Substitutions in a minibinder for a relaxase domain

The target is a relaxase/mobilization nuclease domain-containing protein from Enterobacteriaceae, and the binder has 83 residues. The structures and every effect on binding described here come from computational prediction, not from measurement.

Target sequence: LPVMSESGRVWTGDEILEAKEHMIDRANDPQHVMNDKGKENKKITQNIVFSPPVSAKVKPEDLLESVRKTMQKKYPNHRFVLGYHCDKKEHPHVHVVFRIRDNDGKRADIREKDLREIRTGFCEELKLKGYD

Starting binder: QEYDNAKVDAAAVFMLRLQMLLATDNFGGNVKVTLTIKENKDGDKVASAKVVDLDDGDEEKFSMTMSDEGAEVAKKLFKKYLQ

Predicted complex (target, then binder):
């Protein structure tokens, strides 16, 4: 039920509307990108999923913090929220809902190069917490 | 102990993502929102949202895997905020 923000703030229970306000605050876009039909793009978030090896037995709080630090270091002016899930095969993962426009309205363009950098940073954060 | 898996669940992330999509200026006030919850081959719940702009037919869809408890929370929140 709770989600964690880029700064480590947690919203629980009925606080989801406050988390929404955090994510939409200063979301204005001074430059619109039109699609091929002459309409503005409607997508404002991107989902990113992080999964450690099950054998590493990463504690949920360490997984969340590793993901948060990884994303915050690469995107320090972007807002995002994290949510944890462990599936029935016992594969833990963290969903990140990442706001595409930063606090100044600048869009991020997350490409394969960026995903590789994110993966590398995630592994480094886990190593700093004592995981392989 | 500080993190309860049921307390930090993808359902709240899913609902937040849906609410943000509906808050954009690019979706007007004339929309249809559908929530579907199915079970994948491994028994995990998969919540799917579909938002259709009734004026121009544009649509946006996304899905997220969640716990059984998370799926029930997503249904409850959908009913409370989006009905």
């Amino acid at each position: 039920l709770p989600v964690m923000s880029e700064s480590g703030r947690v919203w629980t229970g009925d606080e989801i509307l406050e988390a929404k306000e955090h994510m939409i605050d200063r979301a204005n876009d001074p430059q619109h990108v039109m699609n091929d039909k002459g309409k503005e793009n409607k997508k404002i978030t991107q989902n990113i999923v992080f999964s450690p090896p099950v054998s590493a037995k990463v504690k949920p709080e360490d997984l969340l913090e590793s993901v948060r630090k990884t994303m915050q270091k690469k995107y320090p002016n972007h807002r995002f929220v994290l949510g944890y899930h462990c599936d029935k095969k016992e594969h833990p993962h963290v969903h990140v809902v990442f706001r595409i426009r930063d606090n100044d309205g600048k869009r991020a363009d997350i490409r394969e190069k960026d995903l590789r950098e994110i993966r590398t940073g995630f592994c480094e954060e886990l190593k700093l917490k004592g995981y392989d | 102990q500080e993190y309860d898996n049921a307390k930090v669940d993808a359902a709240a992330v899913f609902m937040l993502r849906l609410q943000m999509l509906l808050a954009t200026d690019n979706f007007g006030g004339n929309v249809k929102v559908t929530l579907t919850i199915k079970e994948n081959k491994d028994g995990d719940k998969v919540a799917s949202a579909k938002v259709v702009d009734l004026d121009d037919g544009d649509e946006e869809k996304f899905s997220m895997t969640m716990s059984d408890e998370g799926a029930e929370v997503a249904k409850k929140l959908f009913k409370k905020y989006l009905q």

The binder's first helix lies against target strand residues, including Val81 and Val97, and a target helix bearing Lys20, Met23 and Ile24. Acidic binder residues pair with target Lys39, Lys42, Lys88 and Lys89. Each variant makes one substitution in the parent, the best binder so far, and is compared with it.

1. Problem: Binder Lys80, in the second helix, has no lasting target contact. Briefly, what does arginine in place of Lys80 do to predicted binding? Solution: It has no clear effect, and the parent stays. Arginine keeps the positive charge and likewise finds no steady partner.

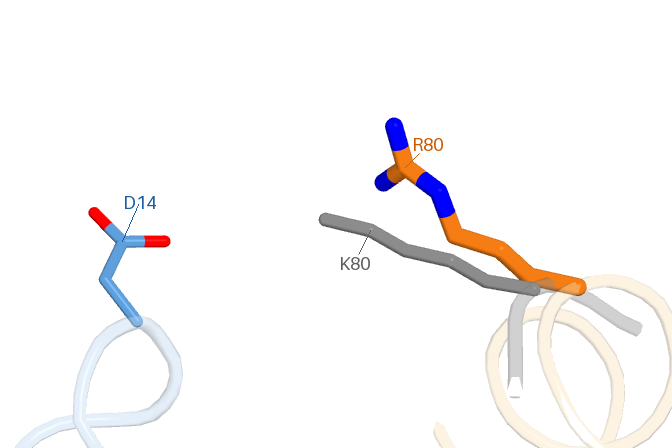
Arginine in place of Lys80 with target Asp14; close-ups show the old side chain in gray, the new in orange and target residues in blue. Here and below, any dashes link polar atoms that lie close in one sampled model; only those that persist from model to model count as bonds in the text.

2. Problem: Binder Arg17, in the first helix, rests on target Val97. Could you say whether tyrosine in place of Arg17 is likely to hurt the interaction? Solution: No, it probably stays the same, so the parent is kept. Tyrosine touches target Thr45 as well as Val97, apparently serving as well as arginine's long stem.

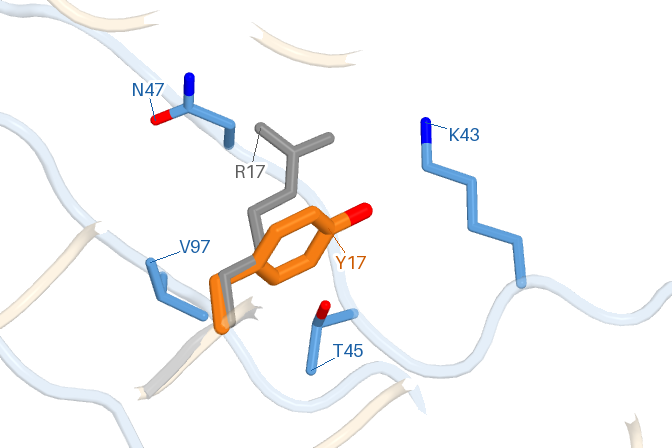
Tyrosine in place of Arg17, with target Thr45, Asn47 and Val97.

3. Problem: Binder Gln19, in the first helix, grazes target Leu17 and Lys20. State whether aspartate in place of Gln19 is predicted to be favourable or unfavourable. Solution: Neither; it looks neutral and is not adopted. Aspartate forms a salt bridge with Lys20, but the loss of one between binder Asp56 and target Lys39 may offset it.

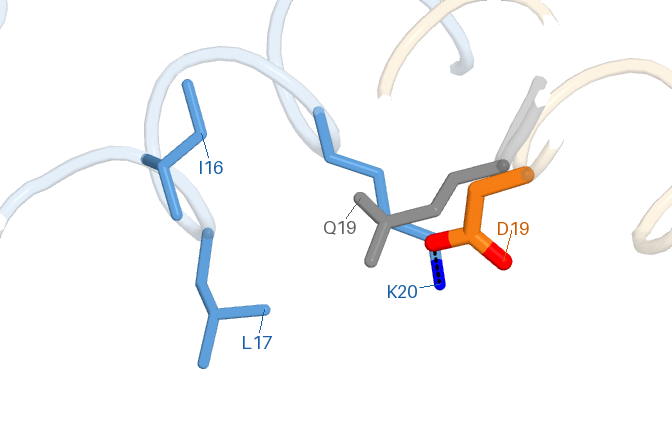
Aspartate in place of Gln19, with target Leu17 and Lys20.

4. Problem: Binder Tyr81, in the second helix, leans on target Leu17. Does tryptophan in place of Tyr81 strengthen or weaken the modelled complex? Solution: It does neither, and the parent stands. The larger ring makes no steady contact, suggesting that the Leu17 contact contributes little.

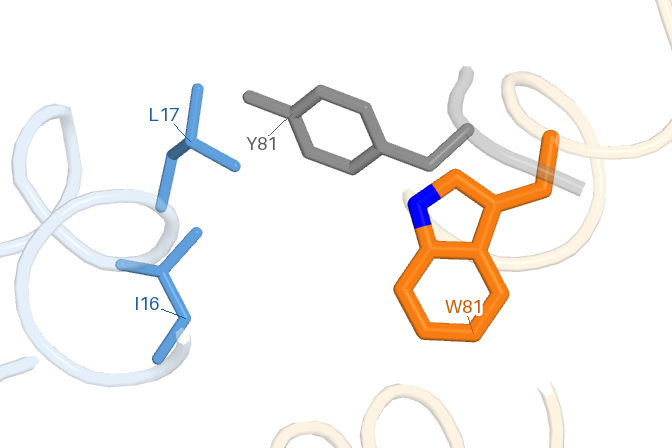
Tryptophan in place of Tyr81, with target Ile16 and Leu17.

5. Problem: Binder loop residue Asn26 touches target Glu40 and hydrogen-bonds with Asn41 and Lys42. Can I order leucine in place of Asn26 without expecting to lose binding? Solution: Yes, predicted binding holds steady, though the parent is retained. Leucine lies against target His32, Asn41 and Lys42, perhaps making up in packing for the lost hydrogen bonds.

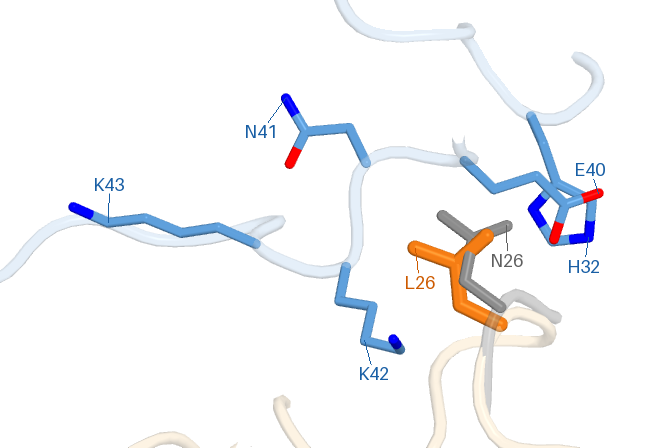
Leucine in place of Asn26, with target His32, Asn41 and Lys42.

6. Problem: Binder Ala12, in the first helix, contacts target Leu1. Briefly, how does tyrosine in place of Ala12 affect predicted binding? Solution: It makes little difference, leaving the parent unchanged. The ring meets target Pro2 and Gly13 instead, while binder Val73 leaves Leu1, so contacts seem merely to be traded.

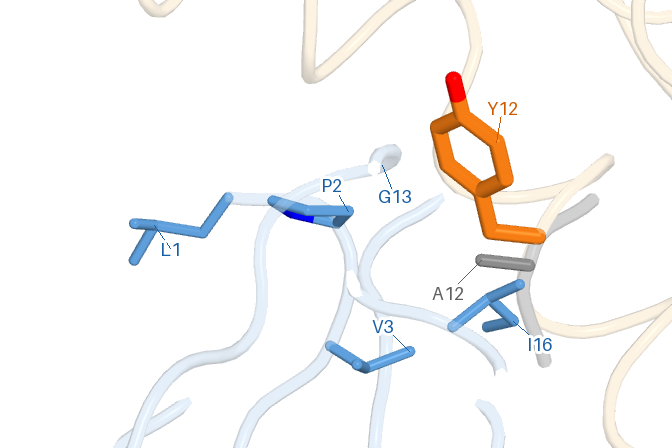
Tyrosine in place of Ala12, with target Leu1, Pro2 and Gly13.

7. Problem: Binder Val73, in the second helix, sits against target Leu1. Could you tell me whether proline in place of Val73 is likely to hurt the interaction? Solution: Yes, it likely does, and it is dropped. No reliable binding arrangement emerges. Proline lacks a backbone NH and may distort the helix.

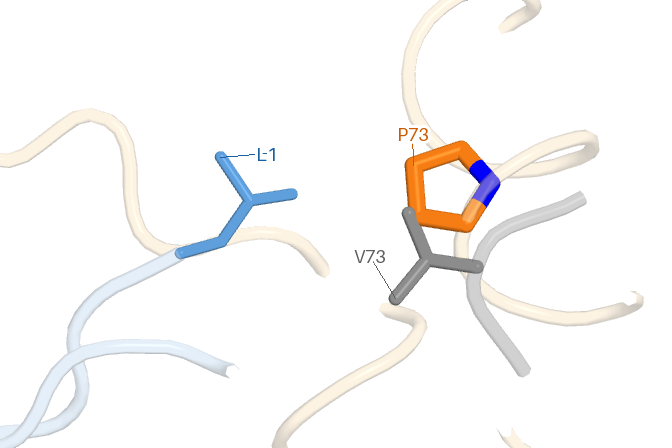
Proline in place of Val73, with target Leu1.

8. Problem: Binder Asp9, early in the first helix, only brushes target Leu1, Pro2 and Tyr84. State whether serine in place of Asp9 is favourable or unfavourable for predicted binding. Solution: Favourable, and this variant becomes the parent. The binder shifts, and serine touches Tyr84 and hydrogen-bonds to the backbone of Pro2 and Tyr84. A small, uncharged hydroxyl probably fits against this backbone better than a carboxylate, which is costly to strip of water.

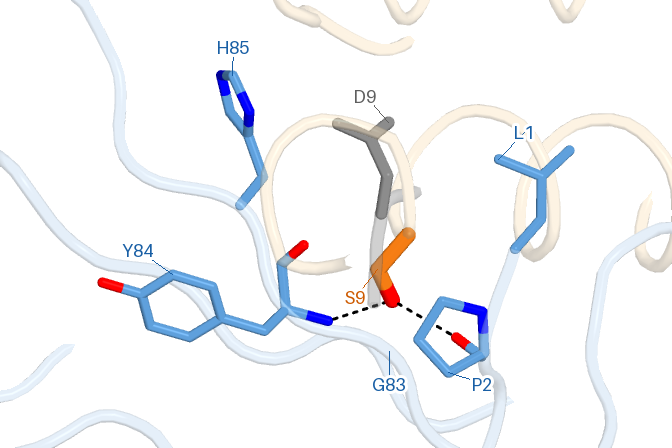
Serine in place of Asp9, with target Pro2, Gly83 and Tyr84.

9. Problem: Binder Glu60, in the third strand, makes glancing contact with target Lys43. Does glutamine in place of Glu60 strengthen or weaken the predicted complex? Solution: Neither, so the Ser9 parent remains. Glutamine has no steady partner, and the charge appears dispensable in this arrangement.

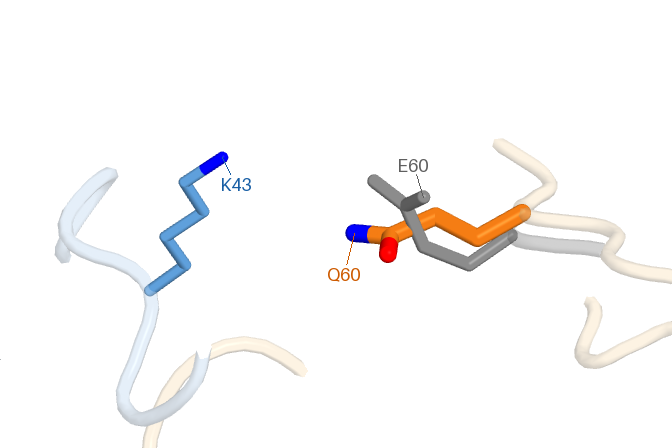
Glutamine in place of Glu60, with target Lys43.

10. Problem: In this parent, binder Asn26 only skims target Glu40, Asn41 and Lys42. Can I order tyrosine in place of Asn26 without expecting weaker binding? Solution: Yes, it should hold steady, but the parent stays. The ring settles on Glu40 and Lys42. With leucine also neutral, this loop position seems tolerant.

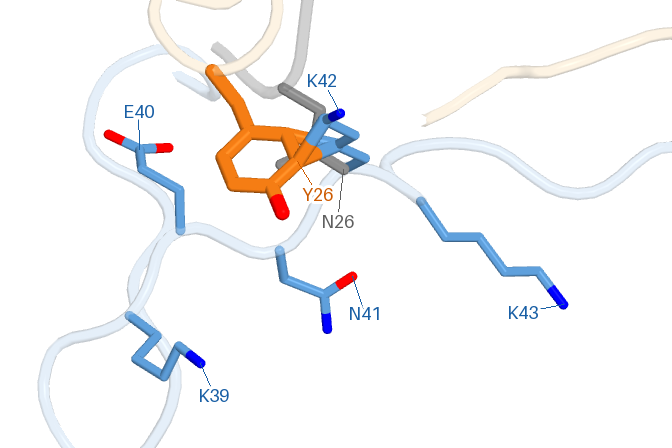
Tyrosine in place of Asn26, with target Glu40, Asn41 and Lys42.

11. Problem: Binder Leu77, in the second helix, scarcely reaches target Gly13. Briefly, what is the predicted effect of methionine in place of Leu77? Solution: Essentially none, and it is not kept. Methionine makes no lasting contact, so one nonpolar side chain seems as good as the other here.

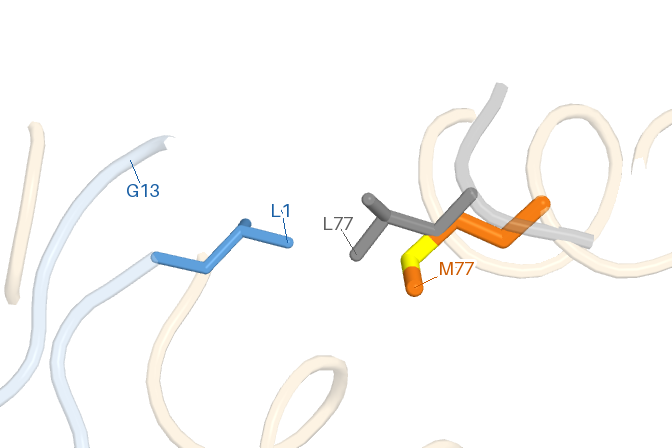
Methionine in place of Leu77, with target Leu1 and Gly13.

12. Problem: Binder Leu16, in the first helix, nestles against target Lys20 and Val81. Could you say whether aspartate in place of Leu16 is likely to hurt the interaction? Solution: Yes, it likely does, and the parent is kept. The binder's placement becomes uncertain. Despite the nearby lysine, the site probably needs a nonpolar group against Val81 and the lysine's hydrocarbon stem.

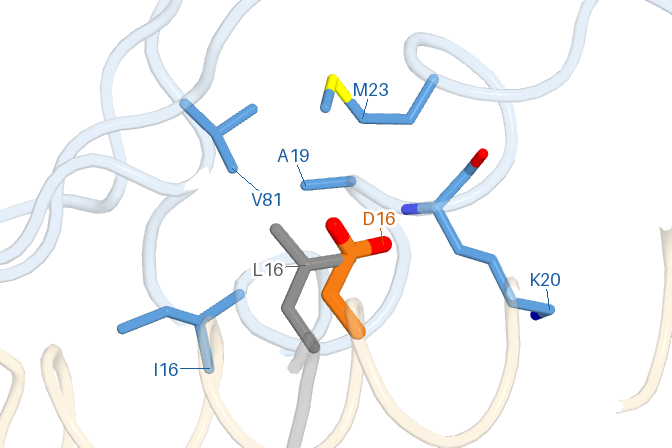
Aspartate in place of Leu16, with target Ala19, Lys20 and Val81.

13. Problem: Binder Met20, a helical turn further on, contacts target Lys20, Met23, Ile24, Ile44 and Thr45. State whether glutamine in place of Met20 is predicted to be favourable or unfavourable. Solution: Strongly unfavourable, and it is discarded. The complex has no trustworthy predicted arrangement. Glutamine is similar in length, so the likely cost is burying a polar amide in a largely hydrophobic patch.

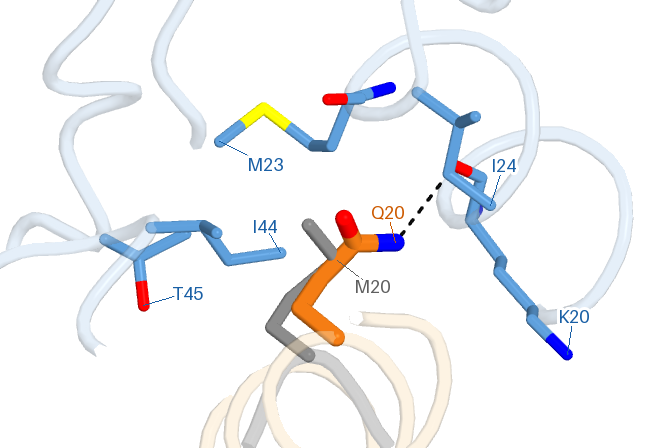
Glutamine in place of Met20, with target Met23, Ile24 and Ile44.

14. Problem: Binder Asn5, in the opening loop, lightly touches target Leu1 and Pro2. Does glutamine in place of Asn5 strengthen or weaken the modelled complex? Solution: It does neither, and the parent carries on. The longer side chain rests on Pro2, but this peripheral contact apparently adds little.

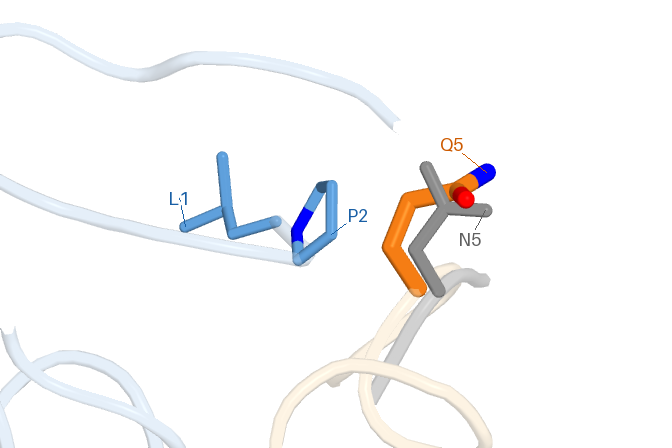
Glutamine in place of Asn5, with target Leu1 and Pro2.

15. Problem: Binder Arg17 now lies against target Asn47 and Val97. Can I order glutamine in place of Arg17 without expecting to lose binding? Solution: Yes, predicted binding improves greatly, and this becomes the parent. Glutamine keeps the Val97 contact and hydrogen-bonds to target Thr45 and Asn47. The binder shifts, bringing its Val13 onto target Val3 and Val97. A compact amide that both donates and accepts hydrogen bonds probably suits this site better than bulkier arginine or tyrosine.

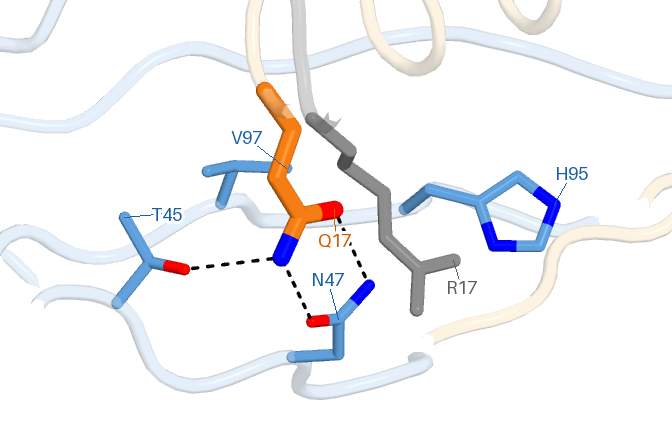
Glutamine in place of Arg17, with target Thr45, Asn47 and Val97.

16. Problem: Binder Val8, just before the first helix, contacts target Leu1. Briefly, what does glycine in place of Val8 do to predicted binding? Solution: It impairs it severely, so the Ser9/Gln17 parent stays. Glycine has no steady contact, binder Ser9 stops packing against target Tyr84, and binder Ala10 loses its backbone hydrogen bond to that residue. Glycine's flexibility may loosen the whole segment.

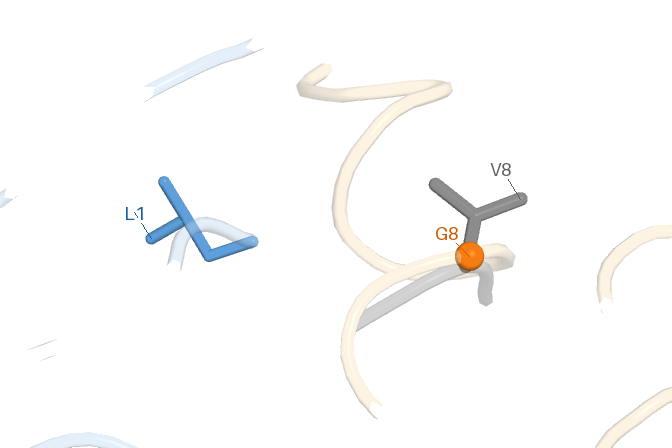
Glycine in place of Val8, with target Leu1.

17. Problem: Binder Leu21, in the first helix, presses on target Ile44. Could you tell me whether valine in place of Leu21 is likely to hurt the interaction? Solution: No, it is predicted to help, and it is carried forward. Valine only grazes target Ile44 and Thr45, which does not itself explain the gain. The smaller side chain may let other parts settle: binder Tyr3 meets target Ile16, and binder Asp4 and Asn26 hydrogen-bond to the backbone of target Gly13 and Lys42, respectively.

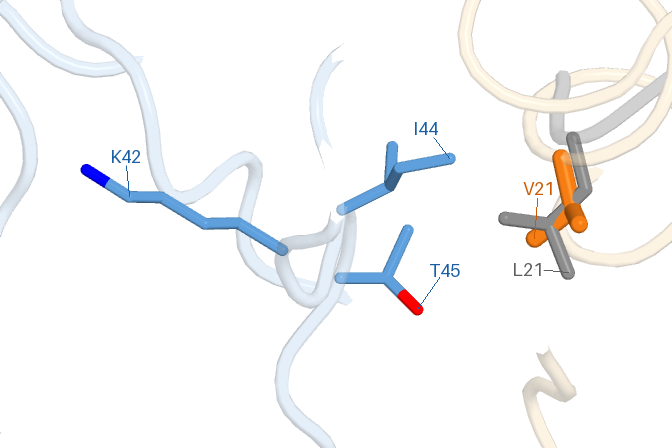
Valine in place of Leu21, with target Lys42, Ile44 and Thr45.

The best design overall combines Ser9, Gln17 and Val21. Its modelled interface is confident, and its predicted binding is far better than the starting design's.

Final binder: QEYDNAKVSAAAVFMLQLQMVLATDNFGGNVKVTLTIKENKDGDKVASAKVVDLDDGDEEKFSMTMSDEGAEVAKKLFKKYLQ

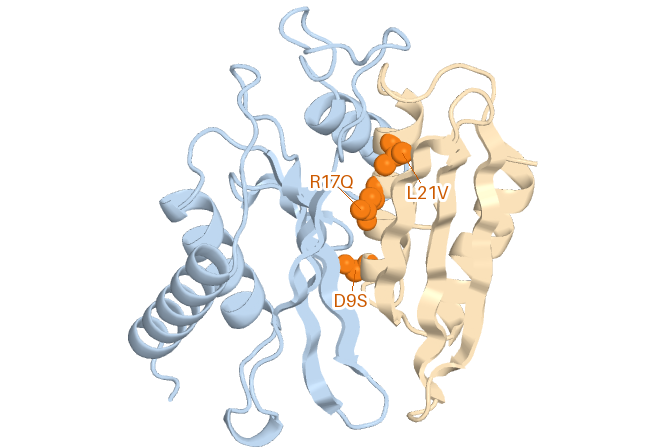
The whole final complex, with the target pale blue, the binder pale orange and the side chains that differ from the start as orange spheres.

The predictions favor an interface carried by the binder's first helix. Nonpolar Leu16 and Met20 cover target Ala19, Lys20, Met23, Val81 and Val97, with binder Val13 alongside on target Val3 and Val97. Compact, neutral hydrogen-bonding groups flank them: serine at binder position 9 for the backbone of target Pro2 and Tyr84, and glutamine at 17 for target Thr45 and Asn47. Valine is preferred to leucine at 21 and to glycine at 8.

The predictions argue against charged or polar replacements at binder positions 16 and 20, glycine at 8 and proline at 73. The substitutions tried at 5, 12, 19, 26, 60, 77, 80 and 81 make little predicted difference, even when they add a contact or a salt bridge.